Engineer: The target is a lipocalin from Sulfitobacter sp. JL08.

Target sequence: MTVMRYAAVSALVLGLTGCAPAPDLAGFRDVSAPIAATTRFEPQRLDGTWWVRAEFAQTPTAARQVRYVWNGDGSFDIGPLDGALVRHDVSEGARWAASGGAPEIWLLWVDTGYRTAALGTPDGSFGMILDRGAAGGIDRIAAARDIFDWFGYDLTRLRETQR

Starting minibinder: EEEEEEEEILKEFIKEAEKILKEIKKKKGSSLSARKKLKEEMQKLFRNFQEKLEGSGSPSDETVMSEYFQELVELVYFSNDDD

Computed backbone of the complex, before any changes:
């Protein structure tokens, strides 16, 4: 009886997991909507550090930096600023994936100055807005939100990261 | 054939998209709120056109449509002095 908290955790929001799949964790977009990677793609211009300004998530997330290293050979090394980088191979234009069956990440939009980028996936399992700055760029962030809306993402699930 | 029908649908989309872009370019200097309202009306037109393509569309059709939408969004947010 005193382990009720442990049993409650086992009966978690997933409903004992065997009864129904949890597709909402994998899908933030209406997959019947259009989606396309941008043709504005100069991968060397993604190189450097980016702030995650917003991302699709169940709960609020913290502001953080990610690092992109363009290798010049059709690949990026990508990872948290203070962590290990993972190689992602560019497959077709503005699309890249890590090995091992990871979802392919698509650059949905980037402004002409490469200050703000919107990243997503066709199955809607991932989406985030990157910006070079920790703050500012309000019009670019608004543009990125409209790009996600066009591609069928549910903007009510877009969380601005906390500074 | 189906490819010819798809080509006609895409040609009509391009014609309508060019009209929309010309209309918003005439609104250069208007308020952001006014241009956002026009953007919302244009988004409806784009989605209705996508419905016509879903039975016959291709990835290249989606790329063409997304390029027009990117230009639209940039005209809404970046054609004023705020950027």
């Amino acid at each position: 009886m005193t382990v009720m908290r442990y049993a409650a955790v086992s009966a978690l929001v997933l409903g004992l997991t065997g009864c129904a799949p949890a597709p909402d964790l994998a899908g933030f977009r209406d997959v019947s909507a259009p989606i396309a990677a941008t043709t504005r793609f100069e991968p060397q211009r993604l190189d450097g550090t980016w702030w995650v300004r917003a991302e699709f998530a169940q709960t609020p997330t913290a502001a953080r930096q990610v690092r992109y290293v363009w290798n010049g050979d059709g690949s990026f090394d990508i990872g948290p600023l203070d962590g290990a980088l993972v190689r992602h191979d560019v497959s077709e234009g503005a699309r890249w994936a890590a090995s091992g069956g990871a979802p392919e990440i698509w650059l949905l939009w980037v402004d002409t100055g490469y200050r703000t980028a919107a990243l997503g996936t066709p199955d809607g399992s991932f989406g985030m807005i990157l910006d070079r700055g920790a703050a500012g760029g309000i019009d670019r962030i608004a543009a990125a939100r409209d790009i996600f809306d066009w591609f069928g993402y549910d903007l009510t699930r877009l969380r601005e990261t906390q500074r | 054939e189906e490819e010819e029908e798809e080509e006609e649908i895409l040609k009509e989309f391009i014609k309508e998209a060019e009209k929309i872009l010309k209309e918003i370019k005439k609104k250069k200097g208007s308020s952001l709120s006014a241009r956002k309202k026009l953007k919302e009306e244009m988004q409806k037109l784009f989605r209705n056109f996508q419905e016509k393509l879903e039975g016959s569309g291709s990835p290249s059709d989606e790329t063409v449509m997304s390029e027009y939408f990117q230009e639209l969004v940039e005209l809404v947010y970046f054609s004023n002095d705020d950027d």

All structures and binding effects here are computed, not measured.

What do F69H and D82R do to the binder?

Analyst: They are predicted to impair binding greatly. The binder's Phe69 lies against the target's Asp146, Ile147 and Trp150. His69 keeps the last two but loses Asp146, and the binder's Tyr77 loses its hydrogen bond to that aspartate. Position 82 has no lasting contact either way, so the smaller, more polar histidine is the likelier cause.

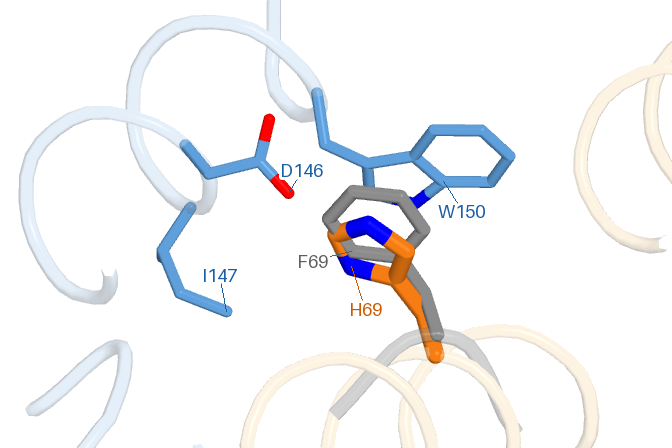
F69H beside the target's Asp146, Ile147 and Trp150, with the old side chain gray, the new one orange and target residues blue. In every panel, a dashed line is a polar contact in that particular model; the text follows the consensus of the predictions, so the two can differ.

Engineer: What about K39R, F69Q, Y77M and F78K?

Analyst: This variant ranks far lower than the parent sequence, with no reliable placement on the target. It removes aromatic rings wholesale, including Tyr77, which covers the target's Ala142, Ala143 and Asp146, and Phe78, which meets its Trp109, Asp139 and Arg140. Flexible replacements may fill those surfaces poorly.

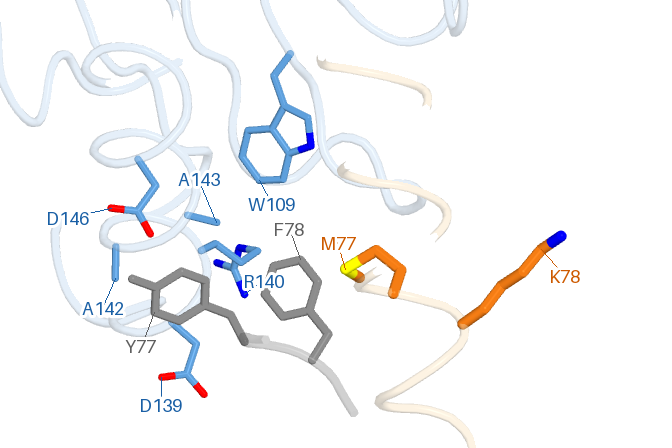
Y77M and F78K laid onto the parent's pose, near the target's Trp109, Arg140, Ala143 and Asp146.

Engineer: And E54A, E67L, F69Y and D82E?

Analyst: They come out behind in the prediction. Leu67 cannot make Glu67's hydrogen bond to the target's Thr39, and Tyr69 keeps the target's Ile147 and Trp150 but loses Asp146. Either change could matter; positions 54 and 82 make no persistent contact.

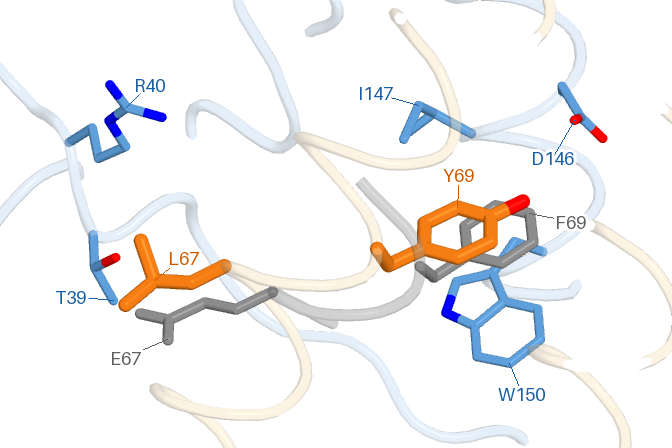
F69Y and E67L with the target's Thr39, Asp146, Ile147 and Trp150.

Engineer: How do F46L and F69R fare?

Analyst: The pair is computed to be unfavorable. Leu46 still meets the target's Trp150, but Arg69 leaves its Asp146 and Ile147, resting on Trp150 and Phe151. The binder shifts, gaining some contacts while losing Glu67's hydrogen bond.

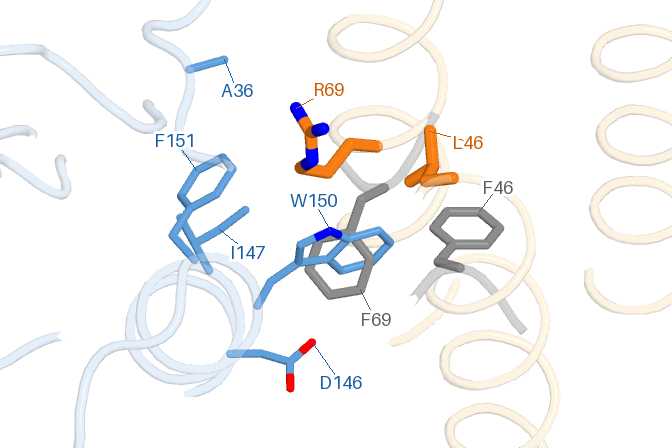
F69R and F46L near the target's Ile147, Trp150 and Phe151.

Engineer: Suppose we combine F69V, V73F, F78K and D82R.

Analyst: That ranks lower. Phe73 takes over the target patch Phe69 occupied, Val69 retains only Trp150, and the binder moves. Lys78 makes none of Phe78's contacts, so relocating one ring apparently fails to offset losing another.

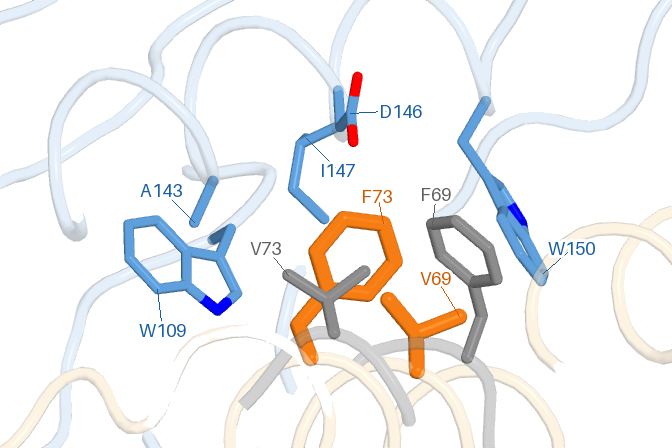
V73F and F69V against the target's Asp146, Ile147 and Trp150.

Engineer: What about E54N with F69H?

Analyst: The prediction puts it far behind. His69 hydrogen-bonds to the target's Trp150 and reaches Phe151, but again loses Asp146, while Glu67's hydrogen bond disappears. Both histidine variants fare badly with different non-contacting partner substitutions, which points toward the histidine.

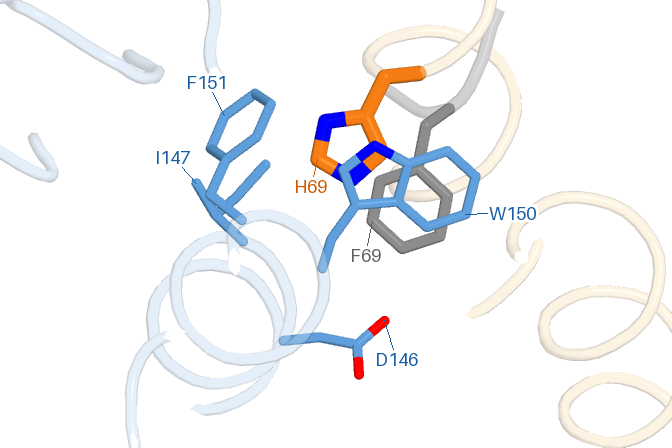
F69H among the target's Asp146, Ile147, Trp150 and Phe151.

Engineer: And R47N, F69R, Y77K and D82K?

Analyst: They are computed to be strongly unfavorable, and the binding arrangement becomes uncertain. In the parent sequence, only positions 69 and 77 of these engage the target. Positive charges near its Asp146 might seem attractive, but probably cannot replace the rings' broad nonpolar surfaces.

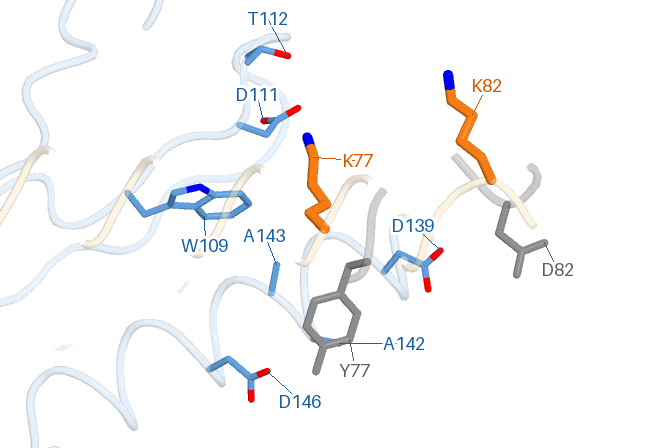
Y77K and D82K laid onto the parent's pose, near the target's Asp111, Asp139 and Asp146.

Engineer: What happens with E67A and Y77R?

Analyst: The variant ranks much lower and has no dependable docking position. Ala67 cannot hydrogen-bond to the target's Thr39, and Arg77 replaces a ring that both covers the target helix and hydrogen-bonds to its Asp146. Their effects cannot be separated.

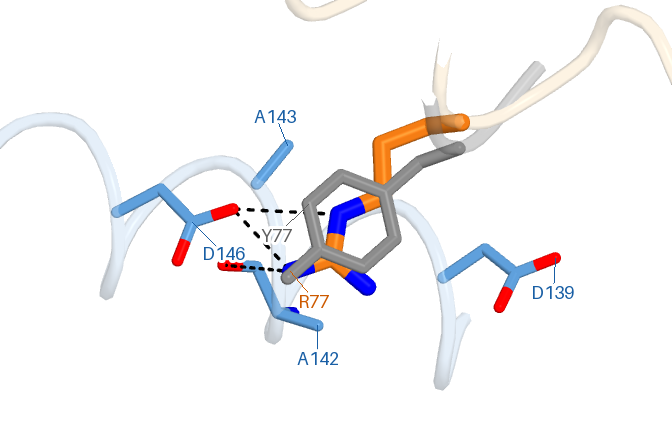
Y77R near the target's Asp139, Ala142, Ala143 and Asp146.

Engineer: How about R47V, E74V, Y77W and D83T?

Analyst: These are predicted to impair binding severely, again leaving the placement unresolved. Valine cannot reproduce Glu74's salt bridge to the target's Arg40 or its hydrogen bond to Trp109. Trp77 stays aromatic but is bulkier and lacks tyrosine's hydroxyl. Either could be responsible.

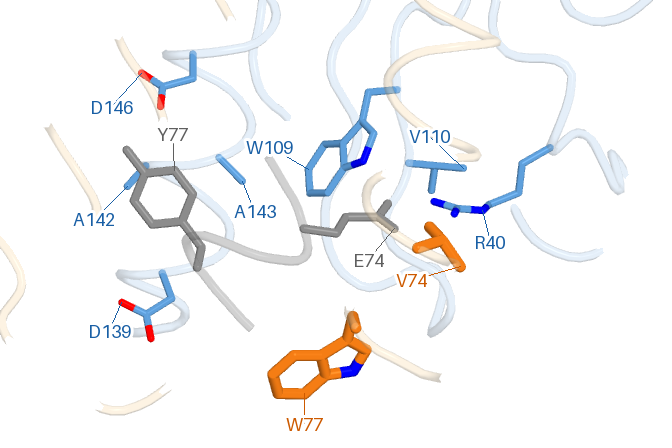
Y77W and E74V laid onto the parent's pose, near the target's Arg40, Trp109 and Asp146.

Engineer: What do F46K, Q50L, S66G and F69Y do?

Analyst: They come out far ahead in the prediction, and this variant becomes the parent sequence. Lys46 keeps phenylalanine's contact with the target's Trp150, adds a hydrogen bond to its backbone and reaches Pro34. Leu50 offers that proline a nonpolar partner, while Tyr69 lies against the target's Asp146 and Trp150.

Gly66 gives up serine's contact with the target's Phe151, perhaps allowing a closer approach: the binder's Glu62 now reaches Ile35 and Ala36 and hydrogen-bonds to Trp150. F69Y also appeared in a lower-ranked variant, so the credit belongs to the combination.

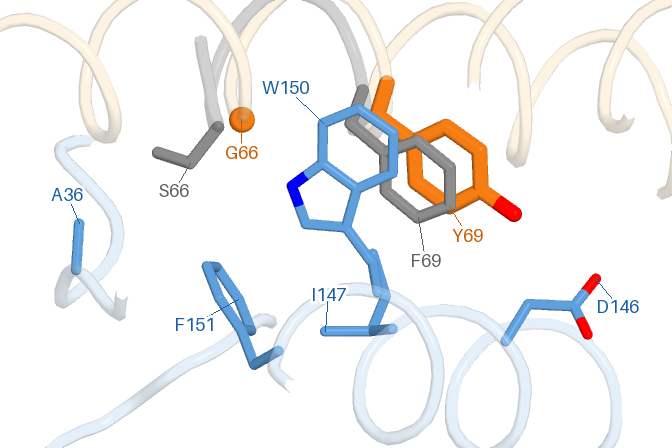
F69Y and S66G beside the target's Asp146, Trp150 and Phe151.

Engineer: From there, what about L50W, E62W, M65Y and V73M?

Analyst: That ranks far lower. Tyr65 gains a hydrogen bond with the target's Trp150, and Met73 reaches its Trp109 and Ile147. However, Trp62 keeps only Pro34 of Glu62's target partners, and Lys46 loses that proline. The added bulk may disturb the fit.

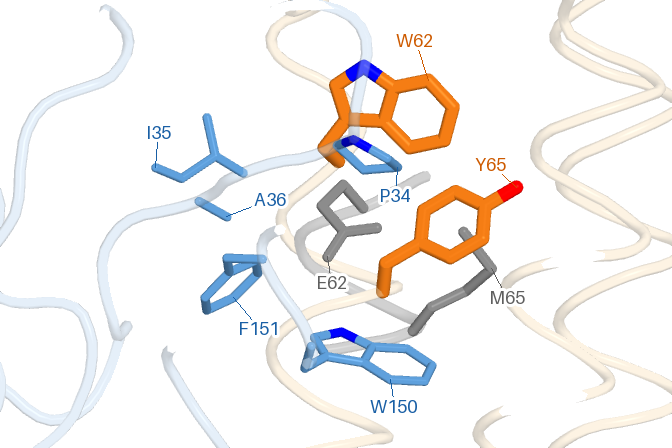
E62W and M65Y near the target's Pro34, Ile35, Ala36 and Trp150.

Engineer: And K46Y with G66W?

Analyst: The pair is computed to be highly unfavorable. Trp66 touches a broad target surface, including Trp109, Ile147 and Phe151, but Tyr46 lacks lysine's hydrogen bond to the target backbone, and Glu62 loses its recent gains. More contact at position 66 does not ensure a better prediction.

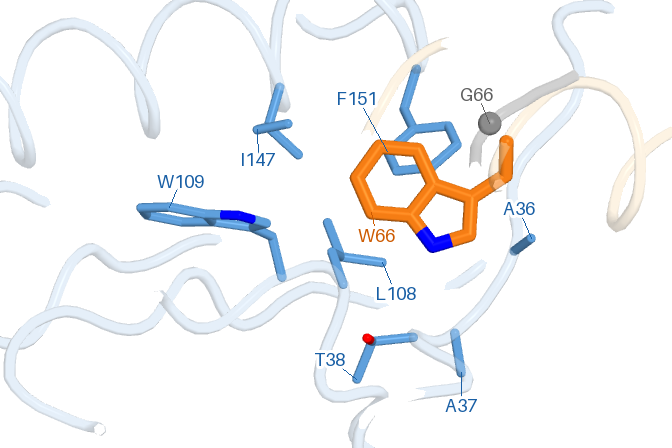
G66W among the target's Ala36, Trp109, Ile147 and Phe151.

Engineer: How do K46V, E67N, Q70E and F78I compare?

Analyst: They fall far behind in the prediction. Asn67 and Glu70 preserve hydrogen bonds to the target's Thr39 and Thr38, and Ile78 keeps most of Phe78's partners. Val46, though, loses the target's Pro34 and the bond to Trp150's backbone, a plausible but unisolated cause.

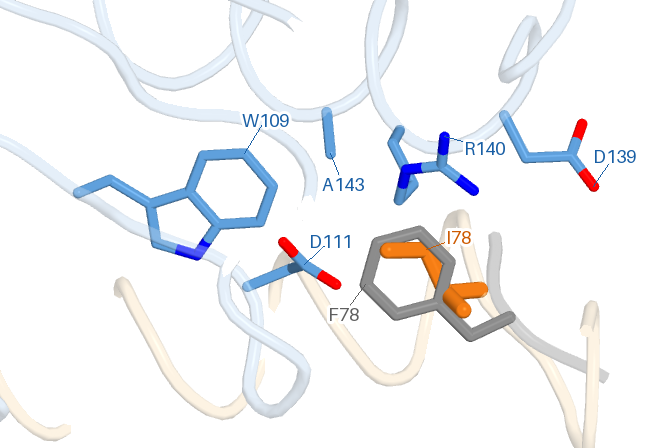
F78I beside the target's Trp109, Asp139, Arg140 and Ala143.

Engineer: What about K39N and E74W?

Analyst: They are predicted to impair binding greatly, and no trustworthy complex emerges. Both remove salt bridges: the binder's Lys39 pairs with the target's Asp146, and its Glu74 with Arg40. Neutral side chains cannot supply that charge pairing.

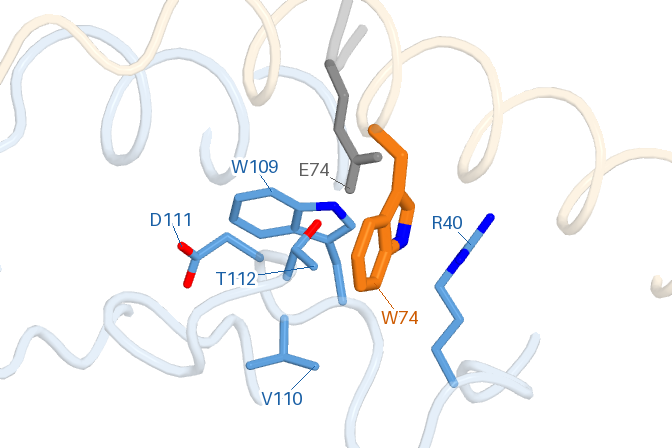
E74W near the target's Arg40, Trp109 and Thr112.

Engineer: And K39I, E62K, Q70F and D81E?

Analyst: This variant ranks much lower. Ile39 loses the target's Asp146, Lys62 retains only Pro34, and Phe70 trades a hydrogen bond to Thr38 for wider nonpolar contact. Lys46 pairs with Asp146, leaving Trp150's backbone. New salt bridges apparently do not compensate.

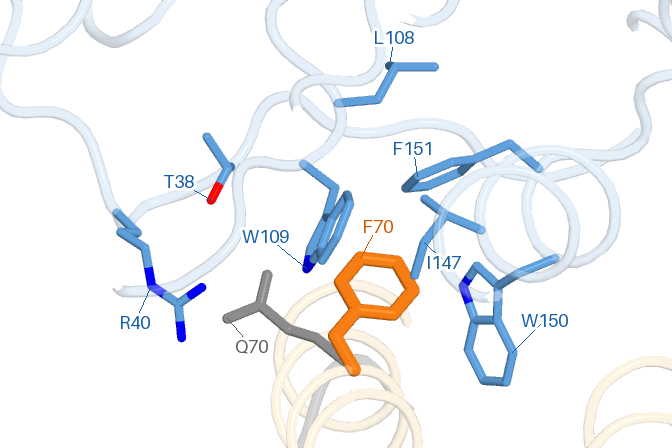
Q70F among the target's Thr38, Trp109, Ile147 and Phe151.

Engineer: What happens with Q43K, E62K, Q70T and E74N?

Analyst: The prediction places them far behind. Lys43 loses glutamine's contacts with the target's Asp149 and Trp150, and Asn74 keeps a hydrogen bond to Trp109 but loses the Arg40 salt bridge. The binder shifts as Lys39 moves to the target's Asp139 and Lys46 to Asp146 and Asp149. The added positive charge may encourage this rearrangement.

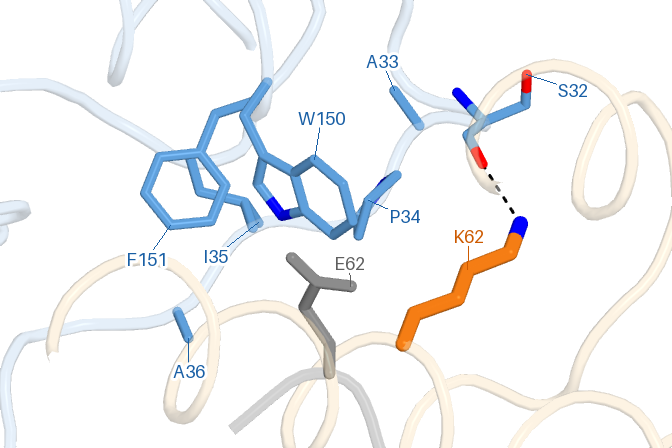
E62K near the target's Ser32, Pro34 and Trp150.

Engineer: How do Q43Y and Q70S fare?

Analyst: They are predicted to improve binding and are carried forward. Tyr43 keeps glutamine's hydrogen bond to the target's Asp149 and its contact with Trp150, adding a bond to Trp150's backbone. Ser70 gives up the target's Thr38, while Glu74 gains contact with Trp109. Tyr43 plausibly drives the gain, though it is not isolated. Glu62 loses the target's Ile35 and Ala36 here too, so those contacts seem dispensable.

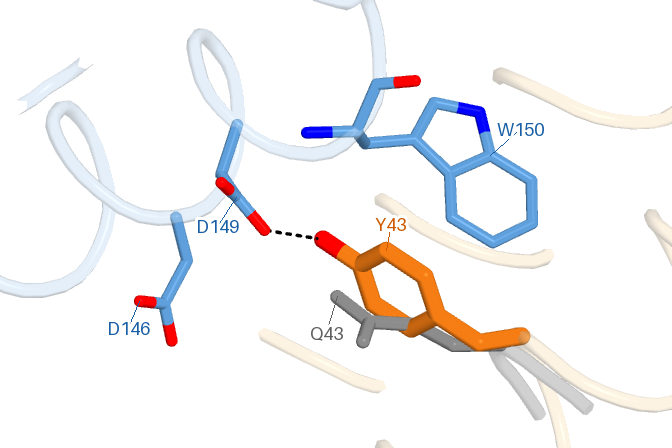
Q43Y beside the target's Asp146, Asp149 and Trp150.

Engineer: Which design is best overall?

Analyst: This last variant, which carries Q43Y, F46K, Q50L, S66G, F69Y and Q70S. It ranks far higher than the start, with a confidently predicted interface.

Final sequence: EEEEEEEEILKEFIKEAEKILKEIKKKKGSSLSARKKLKEEMYKLKRNFLEKLEGSGSPSDETVMGEYYSELVELVYFSNDDD

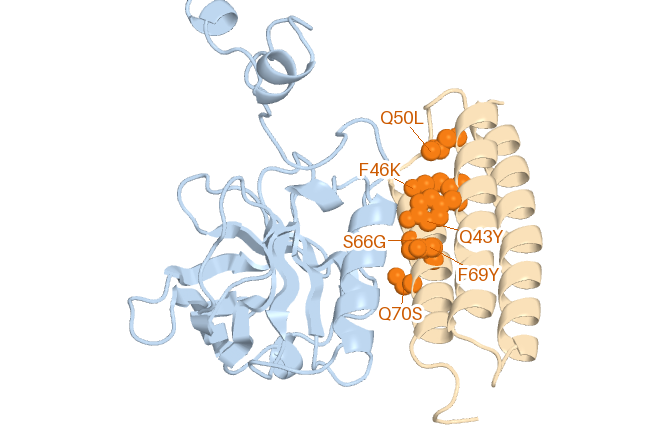
The final complex, with the target pale blue, the binder pale orange and side chains that differ from the start as orange spheres.

Engineer: What does this target want from a binder?

Analyst: The predictions favor surrounding the target's Trp150 with side chains that combine nonpolar surface and hydrogen bonding. The binder's Tyr43 and Lys46 contact that residue and bond to its backbone, supported by Met42 and Tyr69. Tyr69, Val73 and Tyr77 cover the target helix around Asp146, Phe78 sits against its Trp109 and Arg140, and Leu50, Glu62 and Met65 meet its Pro34.

They also favor keeping the polar anchors: the binder's Lys39 to the target's Asp146, Glu74 to Arg40 and Trp109, and Glu67 to Thr39. Small residues suit positions 66 and 70 in the best combination.

Avoid histidine or arginine at binder position 69, replacing Tyr77 or Phe78, removing the salt bridges, and adding bulk at 62 or 66 merely to gain contact. Every substitution comes with others, so these preferences are inferences from combinations.